# Nanobody mutations at the RidA interface

Target, the bacterial enamine deaminase RidA: MERQVIHPTEVSYSQAHQITGFKRLLFISGQLPQCDACILPKDFDGQCRRAWANVERQLEAAGMDFSNLVKVTTFLTDRRMRKRNYEIRHEVLGEHSPALTVVIAELYEEGWMVEIEAIAAD

Starting nanobody binder, numbered sequentially along its chain: QVQLQESGGGLVQAGGSLRLSCAASGNLSSFSEVGWYRQAPGKEREFVAGIILRATYYADSVKGRFTISRDNAKNTVYLQMNSLKPEDTAVYYCAARDDKKKENYWGQGTQVTVSS

The predicted pose of the binder on its target:
Amino acid sequence: MERQVIHPTEVSYSQAHQITGFKRLLFISGQLPQCDACILPKDFDGQCRRAWANVERQLEAAGMDFSNLVKVTTFLTDRRMRKRNYEIRHEVLGEHSPALTVVIAELYEEGWMVEIEAIAAD
Amino acid sequence: QVQLQESGGGLVQAGGSLRLSCAASGNLSSFSEVGWYRQAPGKEREFVAGIILRATYYADSVKGRFTISRDNAKNTVYLQMNSLKPEDTAVYYCAARDDKKKENYWGQGTQVTVSS
């Protein structure tokens, strides 16, 4: 697989992310921030990290990792979390720069603050 | 059954440092979340620091002073506590989550006392 990062930013996303000659596409359903019995706090930071952890679980099940991400879509319930969202994404992805959409939306459960879906390839 | 055992607590003067260790009897790499909580006398247990996947997370009261880390080869979680204050006095508890088994584990706690 060949990839080209087009107009990358310093906060772990690019304006476009091209792939060619890939063998597999992985479509990751929206990952929820919920963990009924988790030990970390249920505030935005905890929920956001938990949603990313669930993305990684799906990648691992396919034998992939975060470097395989090509598109990420993040749903936030509160626009005031914009900065925390991109700070946490950068902690998770580092230099990796998938294409990205972030929108404000209501989620299925009242207490959920974030949901992350993704597409990966190799 | 997995057991967590904290160590490294003790008495220290304000401004000093301590390093807490949490040894796991099971395979630490299987835990999706690990962290530290503390409880002062007469107060509710409060979050201190945690790791989910590779990302660290800190309570505001300890940011810049405390550092959490994990060493999967040694089955150990650490909390490096610098610039300690009397308000950091508490029993510190290690916690871990095995998400695949849907099980949470808590240690017995270690006392940290910071004198002025």

All structures here are computed models of target and binder, and the outcomes are predicted from them rather than measured.

1. R54G/K100D/N104D makes predicted binding far weaker than for the starting design, which is the first template. In the template, binder N104 in CDR3 hydrogen-bonds to the backbone of target A37 and rests against I39. Binder R54 only grazes target F66, and K100 has no lasting partner. The candidate cannot be placed reliably on the target. Aspartate cannot donate a hydrogen bond as asparagine does, which may matter, as may the large shift toward negative charge.

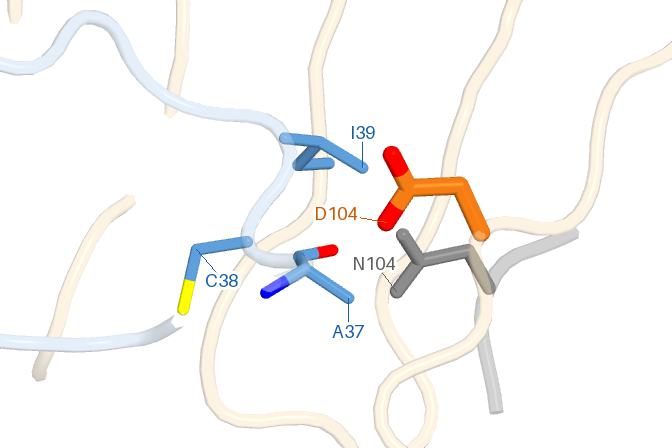
N104D, laid onto the template's pose near target A37, C38 and I39, with the old side chain gray, the new one orange and target residues blue. These views use one predicted model apiece and draw its polar contacts as dashes; the text follows the consensus of the predictions, so the two can differ.

2. E33Q/Y57A is computed to be highly unfavorable. Binder E33 in CDR1 forms a salt bridge with target R50 and hydrogen-bonds to the backbone of I39 and L40. Binder Y57 in CDR2 lies against target P41, D45 and R49 and hydrogen-bonds to D43. Glutamine keeps the shape of glutamate without its charge, while alanine removes the tyrosine ring. Either loss could explain why no dependable complex emerges.

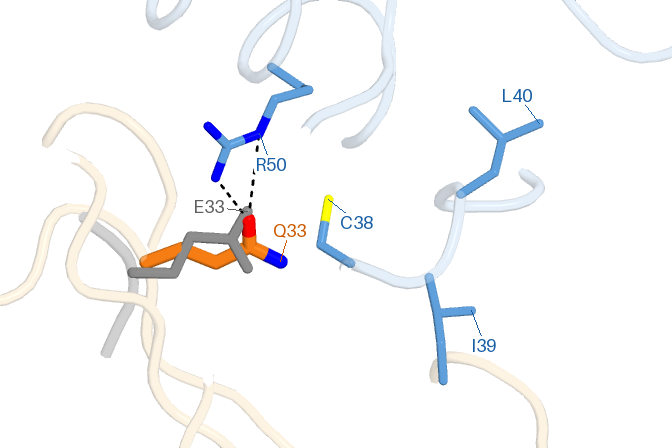
E33Q beside target C38, I39, L40 and R50.

3. With E33Q/I52R/D99S, predicted affinity falls steeply, and the binder's position becomes uncertain. The mutations remove the charges that pair binder E33 with target R50 and binder D99 with target R57. Binder I52 in CDR2 sits against target L40, R49, R50 and A53, so an arginine there probably meets both crowding and like charges.

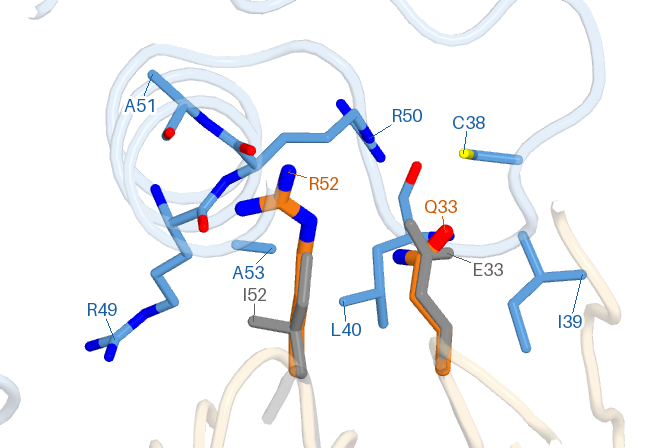
E33Q and I52R, laid onto the template's pose near target I39, L40, R49, R50 and A53.

4. Y57N/D99N/N104M is predicted to boost binding, and this candidate becomes the template. Binder N57 only skims the surface the tyrosine covered. Binder N99 trades the salt bridge with target R57 for hydrogen bonds to E56 and E60, acids that plausibly suit a neutral neighbor, and its backbone bonds to R57. Binder M104 lays its nonpolar side chain on target C38 and pairs backbone to backbone with D36. The whole binder shifts: its R45 reaches target I39 and its R97 reaches target C35 and N54, while its E33 leaves target C38 and I39. No single mutation can be credited.

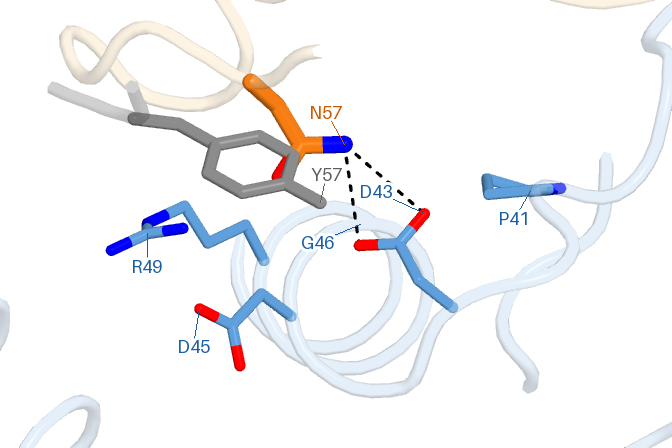
Y57N among target P41, D43, D45, G46 and R49.

5. L53V/K102N leaves predicted binding about the same, so the template is kept. In CDR2, the smaller valine still meets target W52 and A53 and exchanges V92 for F66, staying in hydrophobic company. In CDR3, binder N102 keeps the backbone hydrogen bond with target D36 and now touches C35 and R57. Binder I52 loses contact with target R50. These exchanges may be individually minor or may cancel out.

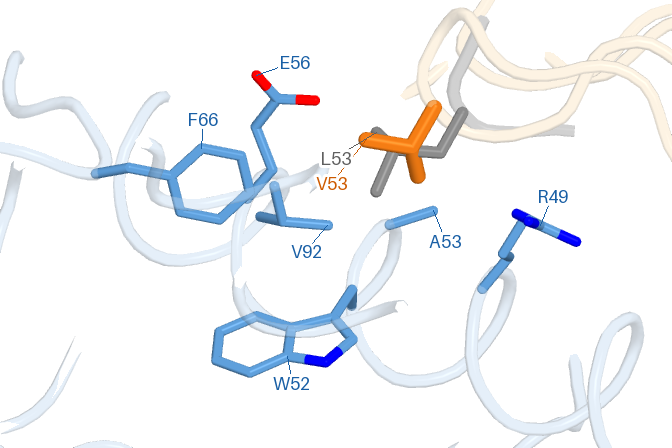
L53V near target W52, A53, F66 and V92.

6. Predicted binding for I52L/K102G is much weaker. Binder L52 keeps target R49 and R50 as neighbors and adds L40, but G102 lets go of target D36. The binder moves, so that its E33 returns to target I39 and L40 while its R45 and R97 lose the contacts gained in candidate 4. Glycine can form the same backbone hydrogen bond as lysine, so its flexibility may be what loosens CDR3, though the altered branching at binder position 52 could also drive the shift.

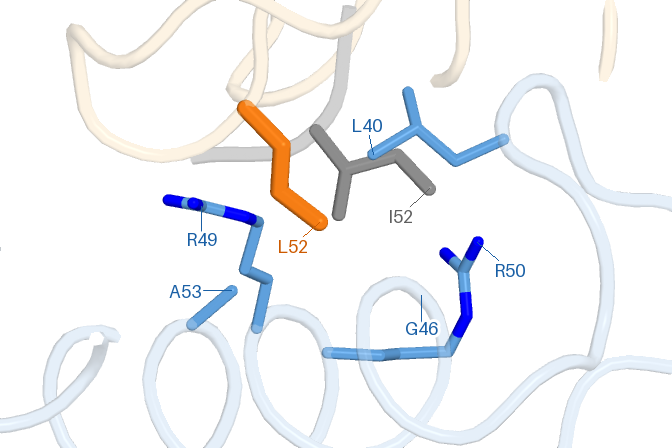
I52L with target L40, R49, R50 and A53.

7. N99D/M104N, which restores two starting residues, is predicted to diminish binding greatly. The model gives no trustworthy placement. In the template, binder N99 hydrogen-bonds to target E56 and E60, which would probably repel an aspartate. Binder M104 leans on target C38, a contact that the shorter, polar asparagine may be unable to keep. Only Y57N remains from candidate 4, so that mutation alone does not reproduce the gain.

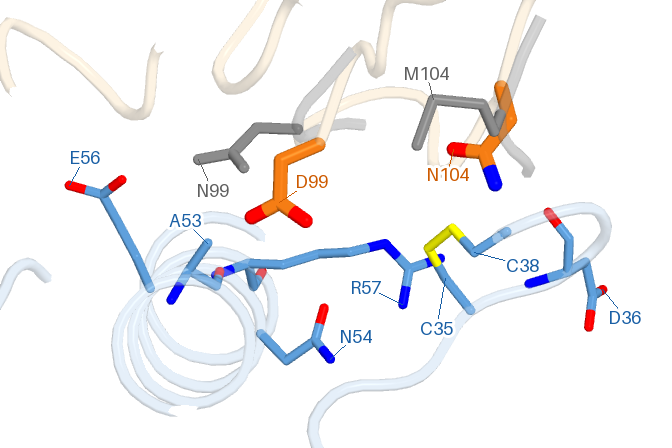
M104N and N99D, laid onto the template's pose near target D36, C38, E56 and R57.

8. S32P/L53F/T56R sends predicted affinity far down, leaving no well-defined complex. Binder S32 and T56 have only glancing contact with target A53 and R49 respectively, whereas binder L53 nestles against target W52, A53 and V92. Each mutation has a plausible cost: proline restricts the CDR1 backbone, phenylalanine may be too bulky for the hydrophobic patch, and arginine brings positive charge toward target R49.

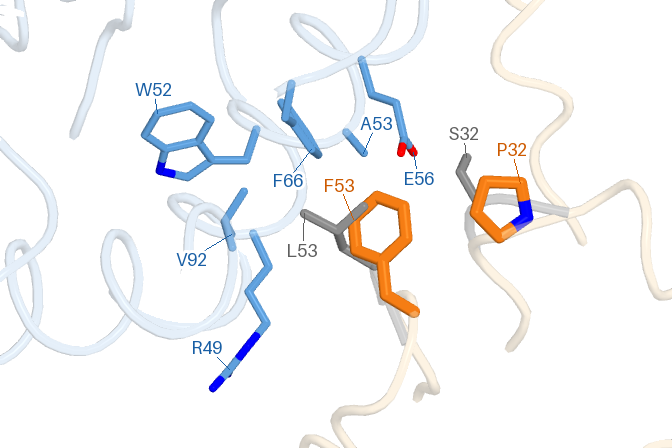
L53F and S32P, laid onto the template's pose near target W52, A53, F66 and V92.

9. E33M/R54I is computed to be very unfavorable, and the binder finds no clear position. Both mutations replace a salt-bridging residue with a hydrophobic one: binder E33 pairs with target R50, and binder R54 in CDR2 now pairs with target E56. Leaving those target charges without partners is a likely cause, although the two effects cannot be separated.

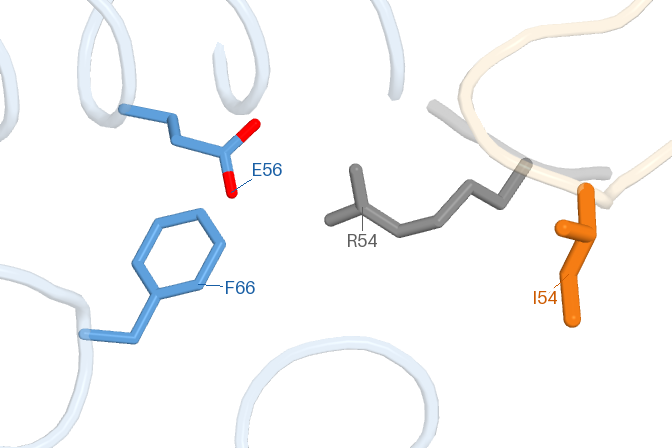
R54I, laid onto the template's pose beside target E56 and F66.

10. After R97K/N99T, predicted binding is far weaker, with no reliable arrangement of the two chains. Binder R97 in CDR3 lies along target C35 and hydrogen-bonds to N54, despite the like charge of target R57 nearby. Lysine keeps the charge but lacks the flat guanidinium group that may make this fit possible. Threonine also removes the amide through which binder N99 reaches target E56 and E60.

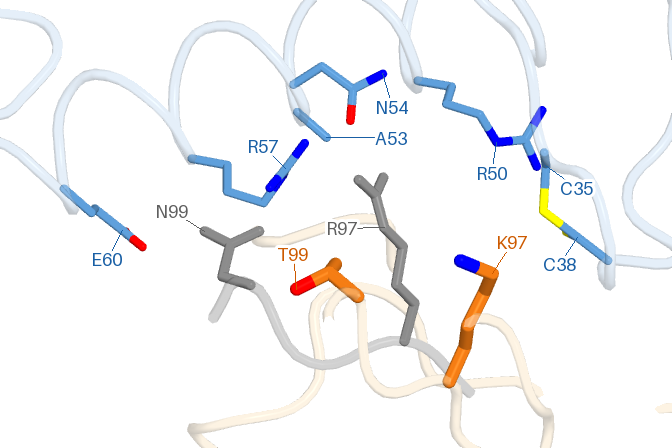
R97K and N99T with target C35, N54, R57 and E60.

11. E33Q/L53P is predicted to diminish binding sharply. The candidate's placement is uncertain, so any explanation rests on the template's contacts. Glutamine again gives up the salt bridge to target R50. Proline offers less reach than leucine toward target W52, A53 and V92, and may also distort the CDR2 turn.

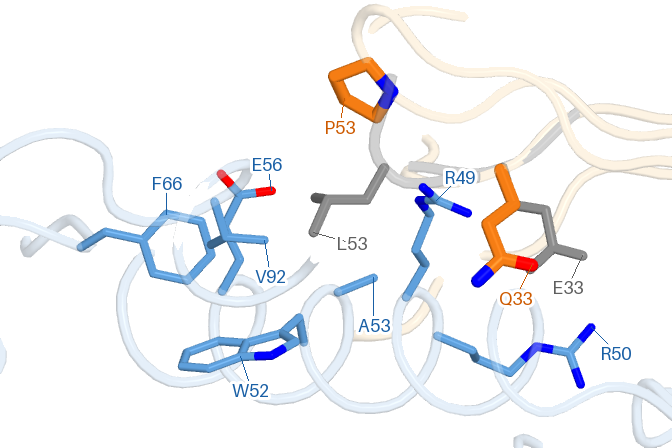
L53P and E33Q, laid onto the template's pose near target R50, W52, A53 and V92.

12. With A55Q/K102D, predicted affinity rises, and both mutations pass into the template. Binder Q55 in CDR2 keeps alanine's contact with target R49 and extends to E91. Binder D102 preserves the backbone pairing with target D36 and settles against C35 and R57, where a negative charge plausibly suits the arginine better than lysine does. Nearby, binder N99 swaps its hydrogen bond to target E60 for one to the A53 backbone, and binder M104 gains target A37. Binder K101 and E103 lose contacts with target R57 and D36 respectively. Either mutation could carry the improvement.

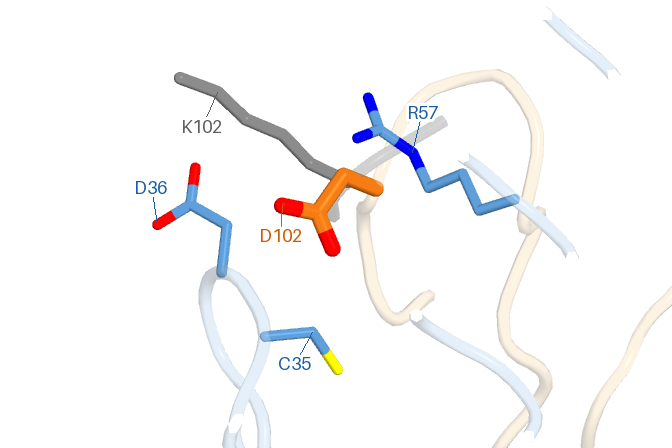
K102D beside target C35, D36 and R57.

13. N99D/D102G/M104N is computed to be strongly unfavorable. Binder D99 recovers its salt bridge with target R57, and binder N104 its hydrogen bond to the target A37 backbone, but neither G102 nor N104 pairs with target D36. The binder shifts, returning its E33 to target C38 and I39 and drawing its framework residues Y37 and R45 away from their snug fit on I39. The contacts resemble those of the starting design, suggesting that these CDR3 positions together help set the binder's orientation.

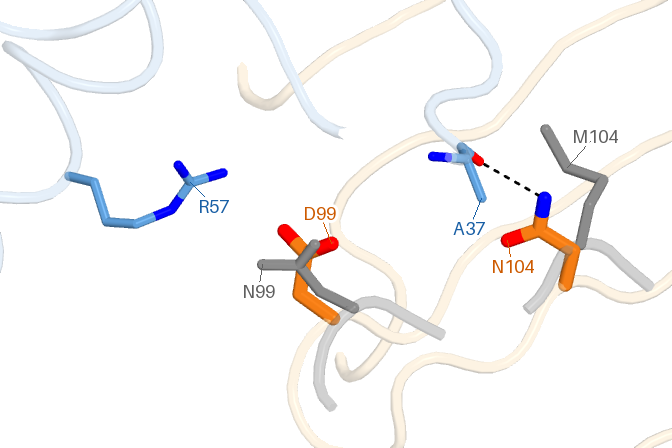
N99D and M104N near target A37 and R57, with the template binder laid onto the new pose.

14. N99T/E103K gives stronger predicted binding and becomes the template. Binder T99 gives up hydrogen bonds to target A53 and R57 and only brushes that helix, so its contacts do not explain the gain. Binder K103 rests on target D36, which the glutamate hardly reached, and a positive charge plausibly suits that acidic neighbor. Since threonine is tolerated here, R97K is the likelier liability in candidate 10, although the templates differ.

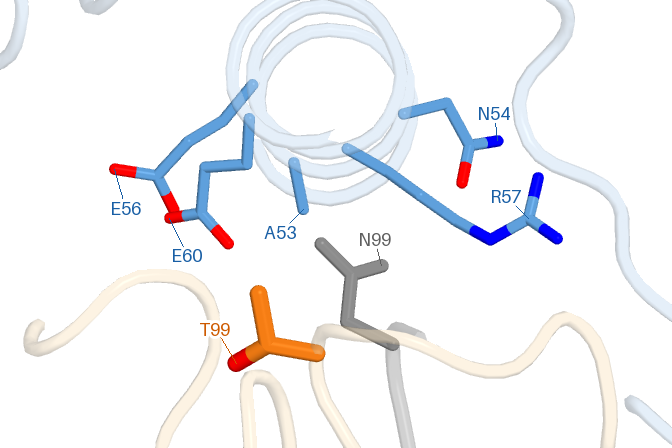
N99T near target A53, E56, R57 and E60.

15. Predicted affinity with I52T/R97Y falls a long way, and the modeled complex is no longer dependable. Threonine shrinks the nonpolar surface that binder I52 presents to target R49 and R50. Tyrosine puts a rigid, uncharged ring where binder R97 reaches target C35 and N54. Removing the like charge near target R57 might be expected to help, but any such benefit appears to be outweighed.

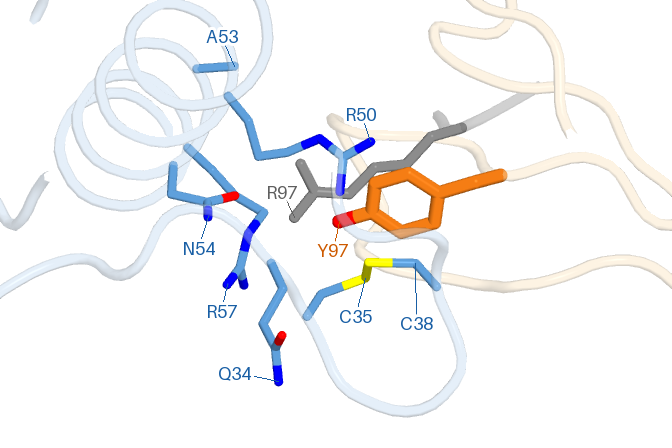
R97Y among target C35, C38, R50, N54 and R57.

16. K101R/D102V makes predicted binding much weaker. Binder position 101 stays at the fringe of target R57 with either side chain. Binder V102 retains the backbone pairing with target D36, but loses aspartate's additional hydrogen bond to that backbone and its contacts with target C35 and R57. A new contact between binder T99 and target E60 does not compensate. The loss of the aspartate side chain therefore seems the more likely cause.

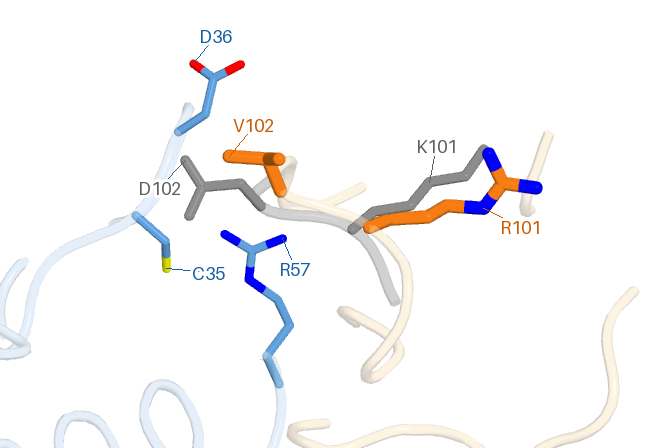
D102V and K101R with target C35, D36 and R57.

17. E33Q/R97Y is predicted to diminish binding severely, and no convincing placement results. The candidate removes both the charge that pairs with target R50 and the arginine that engages target C35 and N54. This agrees with earlier candidates carrying either mutation, though neither is ever tested alone.

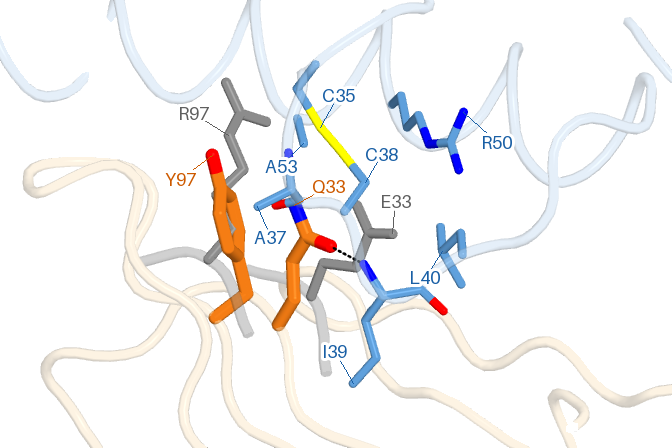
R97Y and E33Q near target C35, C38, I39 and R50.

18. D102Y/K103W is computed to be unfavorable, and the template stands. Binder Y102 keeps the backbone pairing with target D36 and still touches C35 and R57, while binder W103 lies against target D36. However, aspartate's extra hydrogen bond disappears, binder M104 loses target A37, and binder R97 comes close to the like charge of target R50. The aromatic rings preserve much of the contact but apparently cannot replace the complementary charges.

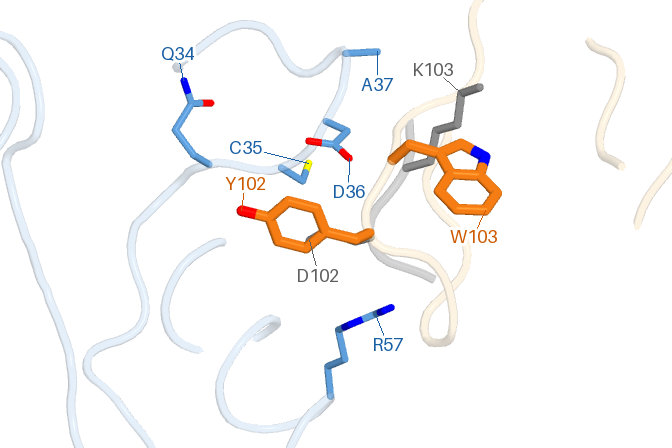
D102Y and K103W beside target C35, D36, A37 and R57.

The best design overall is candidate 14, which differs from the start by A55Q/Y57N/D99T/K102D/E103K/N104M. Its predicted binding is far stronger than that of the starting design, and its interface is modeled with moderate confidence.

Final binder sequence: QVQLQESGGGLVQAGGSLRLSCAASGNLSSFSEVGWYRQAPGKEREFVAGIILRQTNYADSVKGRFTISRDNAKNTVYLQMNSLKPEDTAVYYCAARDTKKDKMYWGQGTQVTVSS

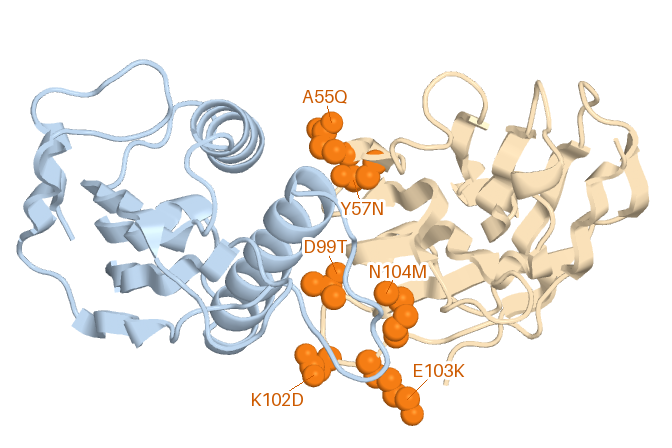
The whole final complex, with the target pale blue, the binder pale orange and the side chains that differ from the start as orange spheres.

The predictions favor a binder that follows the target loop from C35 to I39 while holding the neighboring helix. On the loop, binder positions 102 and 104 pair with the backbone of target D36. The favored side chains are aspartate at 102 near target R57, lysine at 103 beside target D36, and methionine at 104 against target A37 and C38. Binder framework residues Y37, R45 and W106 gather around target I39, and binder R97 links target C35 to N54.

On the helix, the models favor an acid at binder position 33 for target R50 and an arginine at 54 for target E56. Isoleucine suits binder position 52, against target R49 and R50, and a modest aliphatic residue, leucine or valine, suits 53, against target W52 and A53. Neutral polar residues occupy binder positions 55, 57 and 99 in the best design.

The predictions argue against removing the charge of binder E33, replacing I52 or R97, putting phenylalanine or proline at 53, putting glycine or valine at 102, and restoring D99 together with N104. Because every candidate combines mutations, these preferences are inferences, best supported where the same position recurs with the same outcome.